The target is a DUF2249 domain-containing protein from Ramlibacter.

Target sequence: MPGRSADNTTSDHAGPPMTPETDRPCSPPDDGECPPPTRAAAEQWHDGQTVHIDVRGMVPPQPLVAILRLVRSMPPAQVVAHLDRDPVMLYPELAELGWEASPMPGDAGEVRLLLRRIP

Starting minibinder, 67 residues: QKYYEYDYVIRRGKDFLYVFVFEYRGKGNPYVYVYIWRIYKNGDYELIRQFKKKKDEPIDYEKYVIQ

Folding the sequences together gives this model.
């Protein structure tokens, strides 16, 4: 596969510690607590009028949450989202927030979506 | 690259969105690891449950979703 040489303008950040408090076993069989390891933040950059957000390589729910945060807080006019898979379950939630998603051509193994506010 | 395979189900409650994450750690592992997240309208989120279950055991989504 070709490597990605994306030139990110957004620094990742400071986040929570990377040292896992490792996988201690979940206590009750049905209600144990085993938090998964996660990346701290999605890569974001601006291309003039468009905000790009790349959530590839993140574990759920981070891709969903990162996209929803972006469109809710200080929403740009449009967003290009870069994902590992078609986020079929996200589309109704975007519609509830007044956003529509349409597919764009992406790289191999990439799902790329154009998100726009519904006028 | 991804560390595990993931699948997920979203349910909308009255005030919150709920994301059920299913983490598969390999074909030889008889368990799926379940994480249930509550998503607030402002974008904050919290883990409200996590547990493991056998891959064939059903899950009752209504048990966790506040309508």
């Amino acid at each position: 596969m070709p490597g990605r040489s994306a030139d990110n303008t957004t620094s990742d950040h400071a986040g929570p510690p990377m040292t896992p408090e490792t996988d201690r076993p979940c206590s009750p069989p049905d209600d144990g607590e085993c938090p998964p390891p996660t990346r701290a933040a999605a890569e974001q950059w601006h291309d003039g009028q468009t905000v790009h957000i790349d959530v590839r390589g993140m574990v759920p729910p981070q891709p969903l949450v990162a996209i929803l945060r972006l469109v809710r807080s200080m929403p740009p006019a449009q967003v290009v989202a870069h994902l590992d898979r078609d986020p079929v379950m996200l589309y109704p939630e975007l519609a509830e927030l007044g956003w529509e998603a349409s597919p764009m051509p992406g790289d191999a193994g990439e799902v790329r979506l154009l998100l726009r506010r519904i006028p | 690259q991804k560390y595990y395979e993931y699948d997920y189900v979203i349910r909308r409650g009255k005030d919150f969105l709920y994301v059920f994450v299913f983490e598969y750690r390999g074909k030889g592992n008889p368990y799926v690891y379940v994480y249930i997240w509550r998503i607030y309208k402002n974008g904050d989120y919290e883990l409200i449950r996590q547990f493991k279950k056998k891959k064939d055991e059903p899950i009752d989504y209504e048990k966790y979703v506040i309508q």

The site on the target has a nonpolar patch formed by Val59, Pro60, Pro61, Leu64, Val65 and Met89. Around it lie Glu93 and Glu96, Arg69 and Arg72, and a long proline-rich loop. The binder meets this surface mainly with four strands.

Every structure and binding outcome here comes from computation, with nothing measured. Each step makes one or more swaps in the parent sequence, the best binder up to that point, and is judged against it.

Q: In the binder's loops, Tyr4 has no lasting target contact, and Lys41 makes a backbone hydrogen bond with target Arg72. What does Tyr4Pro/Lys41Pro do?

A: Predicted binding is stronger, and both swaps are kept. Pro4 stays off the target and Pro41 only grazes Arg72. As the binder shifts, its Tyr8 meets target Met89 and its Arg12 loses a salt bridge to target Glu96. Proline may stiffen the loops, but neither swap can be credited alone.

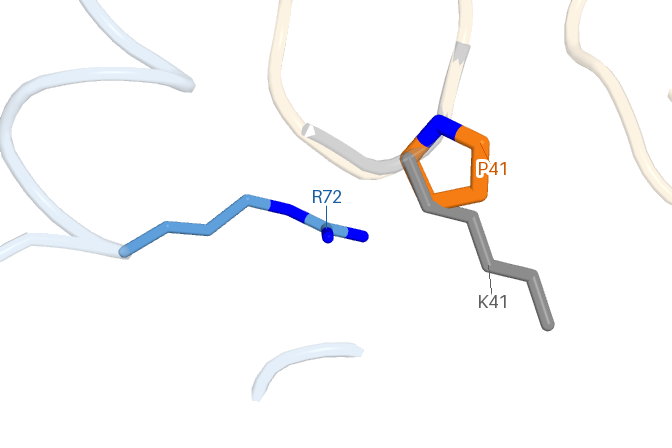
Lys41Pro near target Arg72, with the old side chain gray, the new one orange and the target blue. The close-ups each come from a single predicted structure, whose polar contacts are dashed; only those that persist from model to model count as bonds in the text.

Q: Binder Tyr8, on the first strand, rests against target Pro60 and Met89. How does Tyr8Met fare?

A: It is computed to be favorable and joins the parent sequence. Met8 still touches Met89, while binder Ile10 reaches target Leu64, binder Val19 meets target Pro61, and binder Arg49 pairs with target Asp23. A flexible chain probably settles into this patch more easily than a ring.

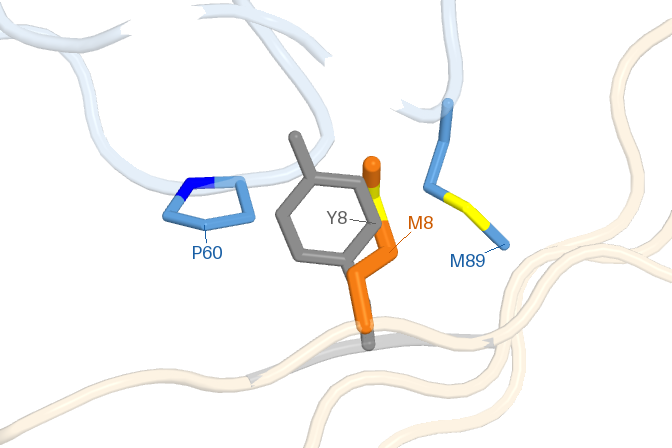
Tyr8Met with target Pro60 and Met89.

Q: Binder Arg12, on the first strand, pairs with target Glu93 and leans on Glu96. Binder Arg49, on the fourth, pairs with target Asp23. What follows from Arg12Trp/Arg49Lys?

A: Predicted binding is far weaker, and the pair is dropped. The binder cannot be placed reliably, so there are no new contacts to read. Losing a positive charge beside two glutamates is a plausible cause, though the swaps are not separated here.

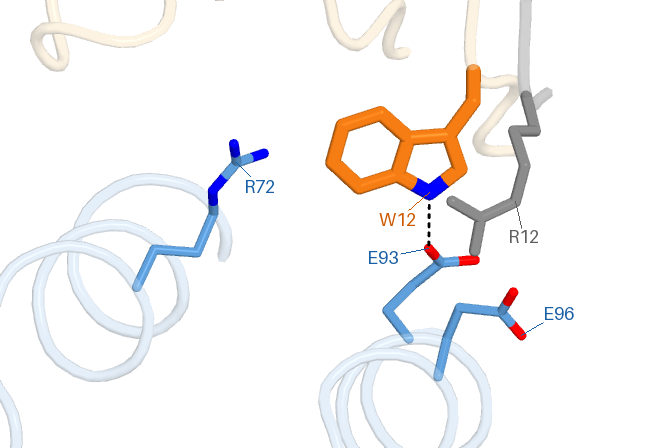
Arg12Trp with target Arg72, Glu93 and Glu96.

Q: Binder Tyr33, on the third strand, has no consistent partner, and Gln50, on the fourth, touches target Cys26. What about Tyr33Asn/Gln50Lys?

A: Both carry forward, with stronger predicted binding. Asn33 remains unpartnered, and Lys50 merely brushes target Arg24, Cys26, Ser27 and Glu33. In the shifted pose, binder Asp44 gains a salt bridge to target Arg69. That may help, but which swap matters is unclear.

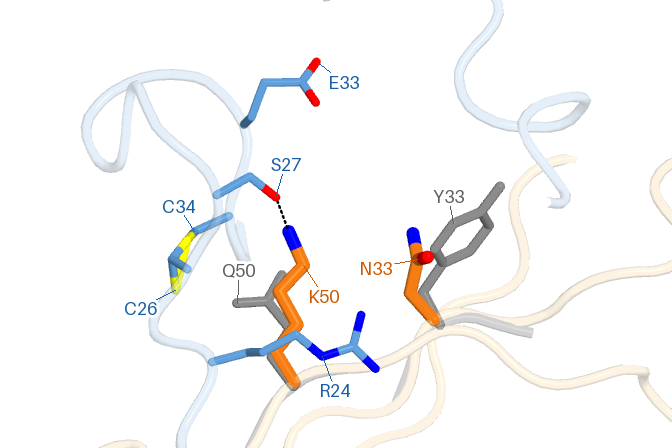
Tyr33Asn/Gln50Lys with target Arg24, Cys26, Ser27, Glu33 and Cys34.

Q: On the binder's fourth strand, Gly43 makes a backbone hydrogen bond with target Arg69, and Lys50 skims the long loop. How does Gly43Glu/Lys50Trp compare?

A: The pair is computed to be unfavorable and is set aside. Yet Glu43 keeps the backbone bond, lies against target Leu68, Arg69 and Arg72, and forms a salt bridge with Arg72, while Trp50 meets target Pro28 and Pro29. These added contacts do not explain the loss.

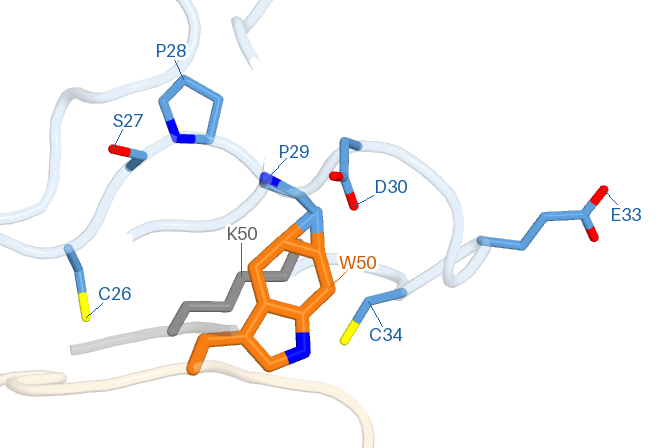
Lys50Trp beside the target loop around Pro28 and Pro29.

Q: Binder Lys2 sits in a loop with no regular target contact. Does Lys2Asn matter?

A: Predicted binding is about the same, so Lys2 stays. Asparagine finds no partner either, which fits a position outside the interface.

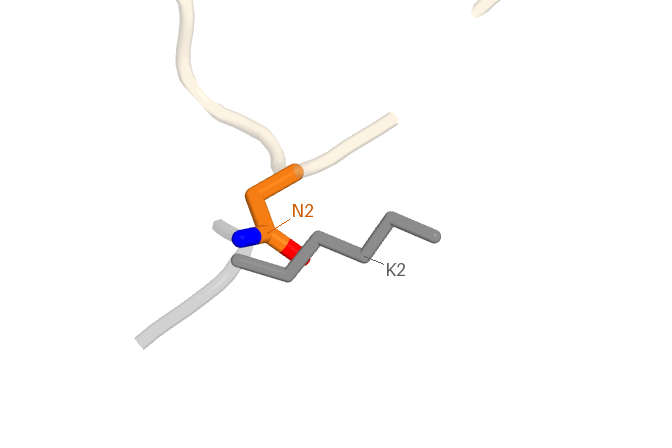
Lys2Asn, with no target residue near enough to draw.

Q: On the first strand, binder Ile10 touches target Leu64, Met89 and Glu93. What comes of Ile10Val?

A: Predicted binding strengthens, and valine is adopted. It keeps Met89 and Glu93 but lets go of Leu64, while binder Arg49 meets target Pro25. Having one carbon fewer may let the strand seat more comfortably.

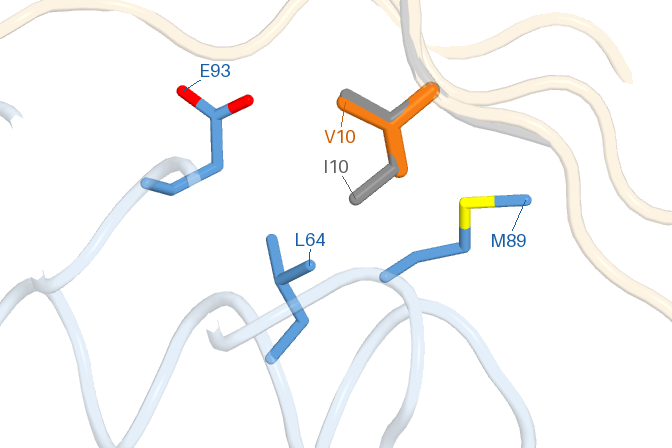
Ile10Val with target Leu64, Met89 and Glu93.

Q: Binder Val19, on the second strand, sits against target Pro61. What does Val19Ala bring?

A: This swap is computed to be favorable and is retained. Alanine still reaches Pro61. Binder Met8 now contacts target Pro61 and Leu64, and binder Tyr45 hydrogen-bonds to target Gln62, although binder Arg49 leaves target Pro25. The smaller side chain seems to make room for its neighbors.

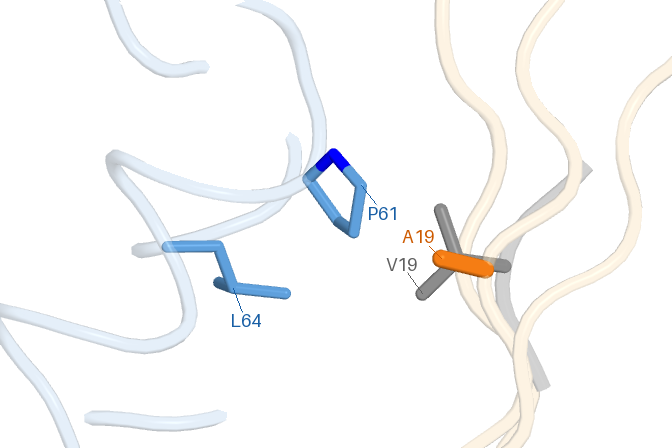
Val19Ala with target Pro61 and Leu64.

Q: Binder Lys53, on the fourth strand, has no persistent target contact. What happens with Lys53Gln?

A: Computed binding hardly moves, and the parent sequence stands. Glutamine is equally unengaged, and the lost contact between binder Leu47 and target Cys26 appears to cost little.

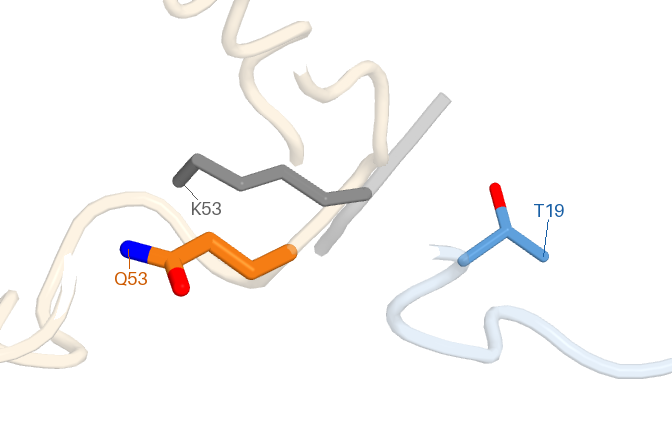
Lys53Gln with target Thr19.

Q: Binder Met8 now lies against target Pro61 and Leu64. How does Met8Phe turn out?

A: Predicted binding is much weaker, so methionine remains. Phenylalanine contacts target Pro60 and Met89 instead, just as tyrosine does in that position. Both aromatics trail methionine, which suggests that the rigid ring is the problem, with or without a hydroxyl.

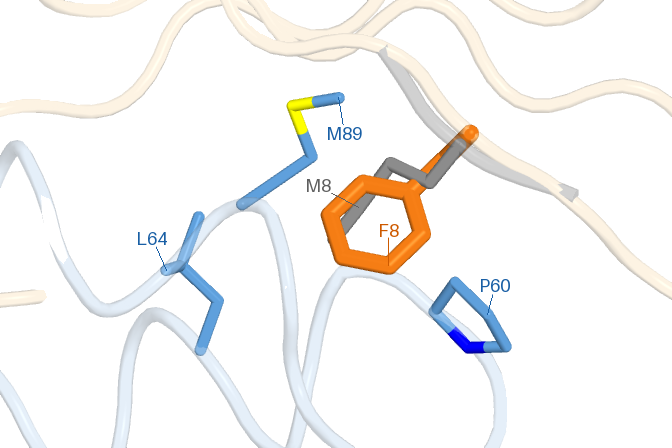
Met8Phe with target Pro60, Leu64 and Met89.

Q: Binder Gly43 still has its backbone bond with target Arg69. What does Gly43Glu do alone?

A: It is computed to be unfavorable, and glycine stays. Glutamate preserves the bond, touches target Leu68 and Arg69, and pairs with Arg72, while binder Val9 gains target Met89. However, binder Arg12 loses its bridge to target Glu96, present again in the parent sequence, and binder Tyr45 loses packing against target Thr38 and its bond to Gln62. The local gain may pull the binder away from more useful contacts.

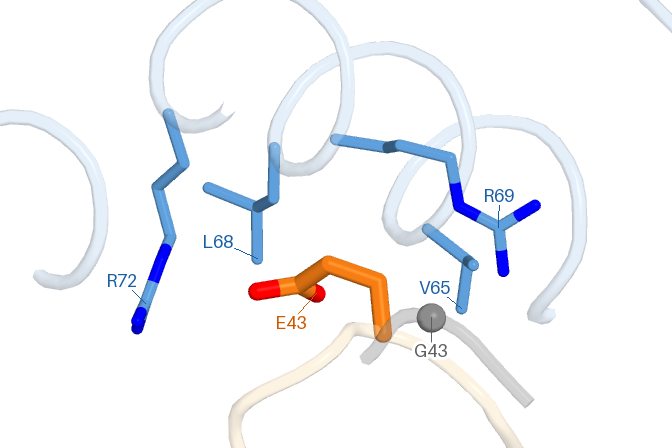
Gly43Glu with target Val65, Leu68, Arg69 and Arg72.

Q: Binder Asp7, on the first strand, grazes target Arg85, and binder Asp60, in a loop, has no stable partner. What is the effect of Asp7Glu/Asp60Gln?

A: The pair is computed to be neutral and is not kept. Glu7 also only grazes Arg85, Gln60 stays free, and binder Leu47 slips off target Cys26. The longer acid apparently gains no better grip.

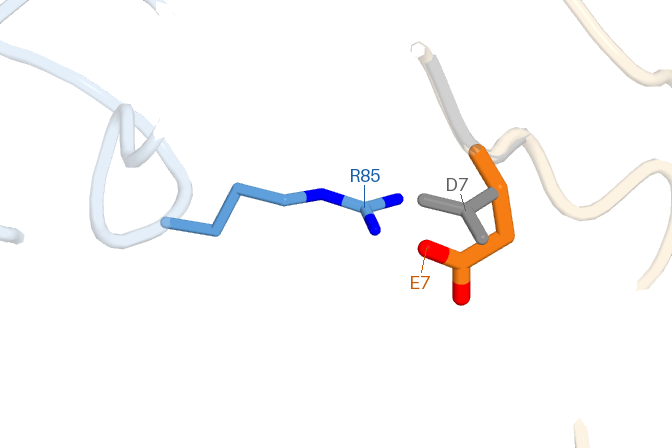
Asp7Glu with target Arg85.

Q: By now binder Arg49 only brushes target Arg24. Where does Arg49Lys alone lead?

A: To similar predicted binding, so arginine remains. Lysine makes no lasting contact, and binder Tyr45 and Leu47 lose their links to target Gln62 and Cys26, respectively. This points toward Arg12Trp as the cause of the earlier large loss, though Arg49 had a salt bridge to lose then.

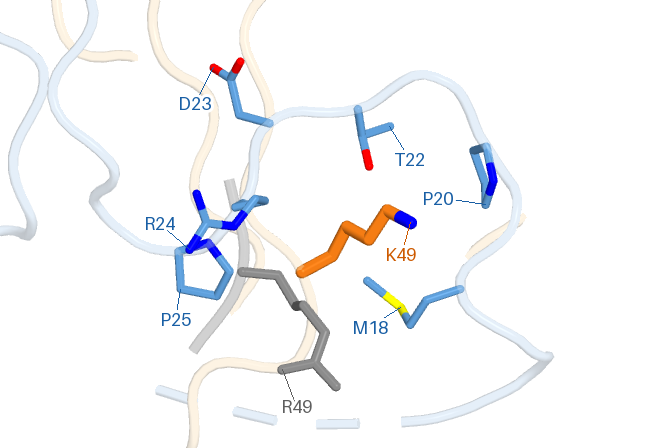
Arg49Lys beside the target loop, including Asp23, Arg24 and Pro25.

Q: On the second strand, binder Val21 rests on target Pro60. What should we expect from Val21Arg?

A: The swap is computed to be strongly unfavorable and is discarded. Arginine still touches Pro60 and hydrogen-bonds to its backbone, and other contacts appear elsewhere, but binder Met8 loses target Leu64. A long, charged side chain is probably costly against this nonpolar patch.

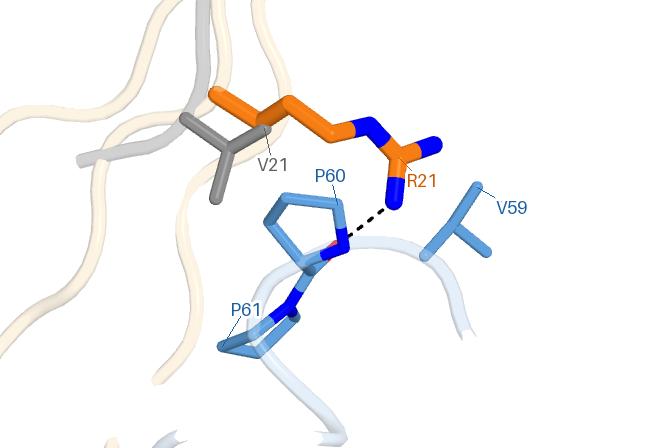
Val21Arg with target Val59, Pro60 and Pro61.

Q: Binder Tyr45, on the fourth strand, hydrogen-bonds to target Thr38 and Gln62 and nestles among Thr38, Arg39, Ala40, Pro61 and Val65. What does Tyr45Trp change?

A: Predicted binding is roughly level, and tyrosine keeps its place. Tryptophan gives up the hydrogen bonds but lies against target Gly3, Pro61, Gln62 and Val65. Its broader ring may compensate.

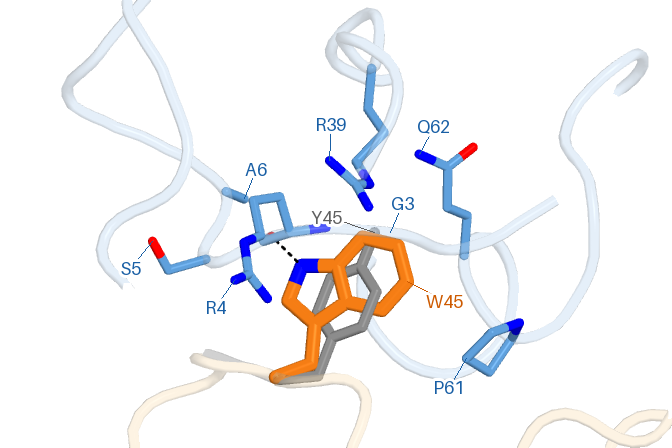
Tyr45Trp with target residues including Gly3, Arg39, Pro61 and Gln62.

Q: In its loop, binder Pro41 now makes a backbone hydrogen bond with target Arg72. How about Pro41Ala?

A: There is no clear change in predicted binding, so proline stays. Alanine makes the same bond, while binder Leu47 leaves target Cys26. The starting lysine also makes that bond, so it seems to need no particular side chain.

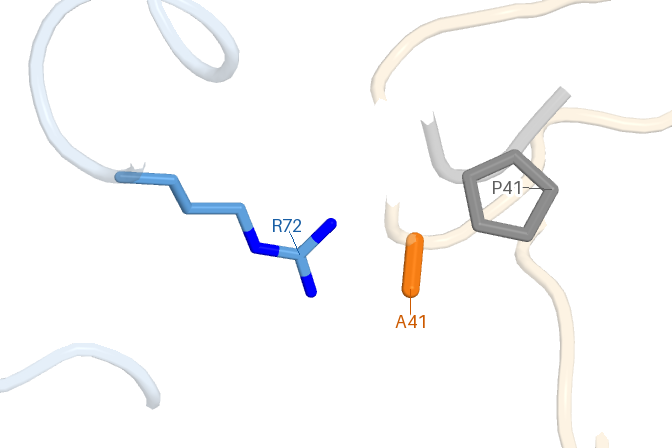
Pro41Ala with target Arg72.

Q: Binder Asp56 is a loop residue without a steady partner. Does Asp56Ser make a difference?

A: It is computed to be neutral and is left out. Serine also stays clear of the target, so this charge likely matters little.

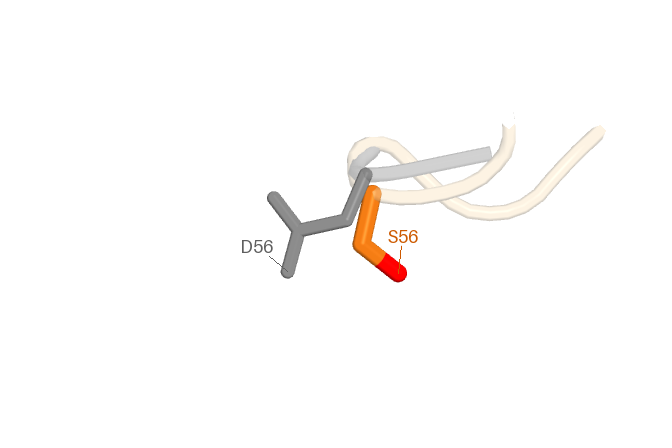
Asp56Ser, with no target residue within drawing range.

Q: Binder Lys50 lightly touches target Glu21, Thr22, Arg24 and Glu33. What results from Lys50Leu?

A: Predicted binding is essentially unchanged, and the parent sequence holds. Leucine only skims target Arg24 and Cys26, and binder Tyr45 loses its bond to target Gln62. A positive charge at position 50 appears dispensable.

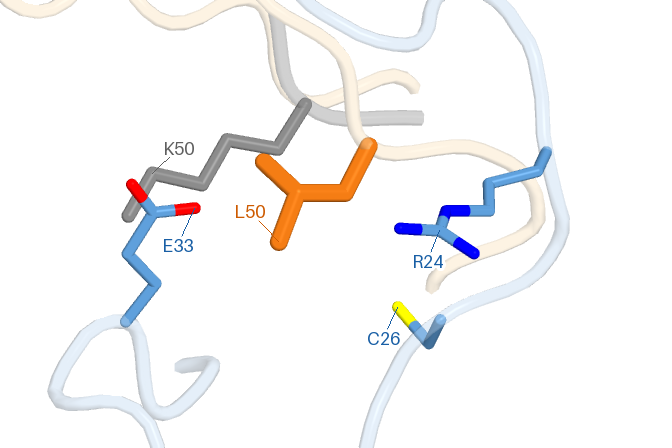
Lys50Leu with target Arg24, Cys26 and Glu33.

The best design carries Tyr4Pro/Tyr8Met/Ile10Val/Val19Ala/Tyr33Asn/Lys41Pro/Gln50Lys. Its predicted binding is far stronger than the starting binder's, and its interface is modelled with confidence.

Final sequence: QKYPEYDMVVRRGKDFLYAFVFEYRGKGNPYVNVYIWRIYPNGDYELIRKFKKKKDEPIDYEKYVIQ

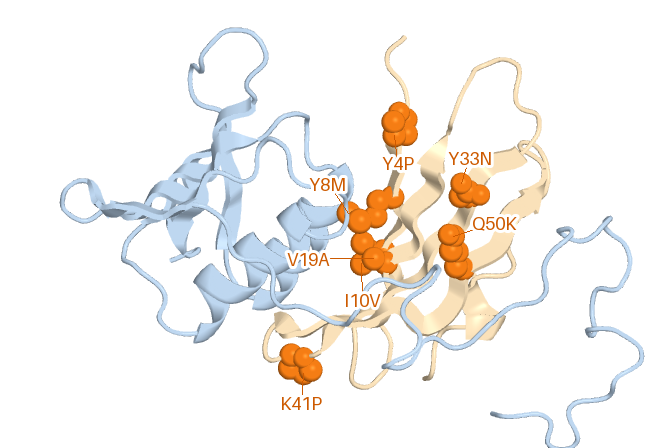
The final complex, with the target pale blue, the binder pale orange and side chains that differ from the start as orange spheres.

For this target, the predictions favor small or flexible nonpolar side chains over the central patch: binder Met8 on target Pro61 and Leu64, binder Val10 on target Met89, and binder Ala19 and Val21 on target Pro61 and Pro60. Binder Trp37 and Ile39 add to this packing, though neither is varied here.

At the edges, they favor binder Arg12 facing target Glu93 and Glu96, and backbone hydrogen bonds from binder positions 41 and 43 to target Arg72 and Arg69. The fourth strand runs along the target's long loop, with tyrosine or tryptophan serving about equally at binder position 45. The swaps to avoid in the binder are an aromatic ring at 8, arginine at 21, glutamate at 43 and probably tryptophan at 12.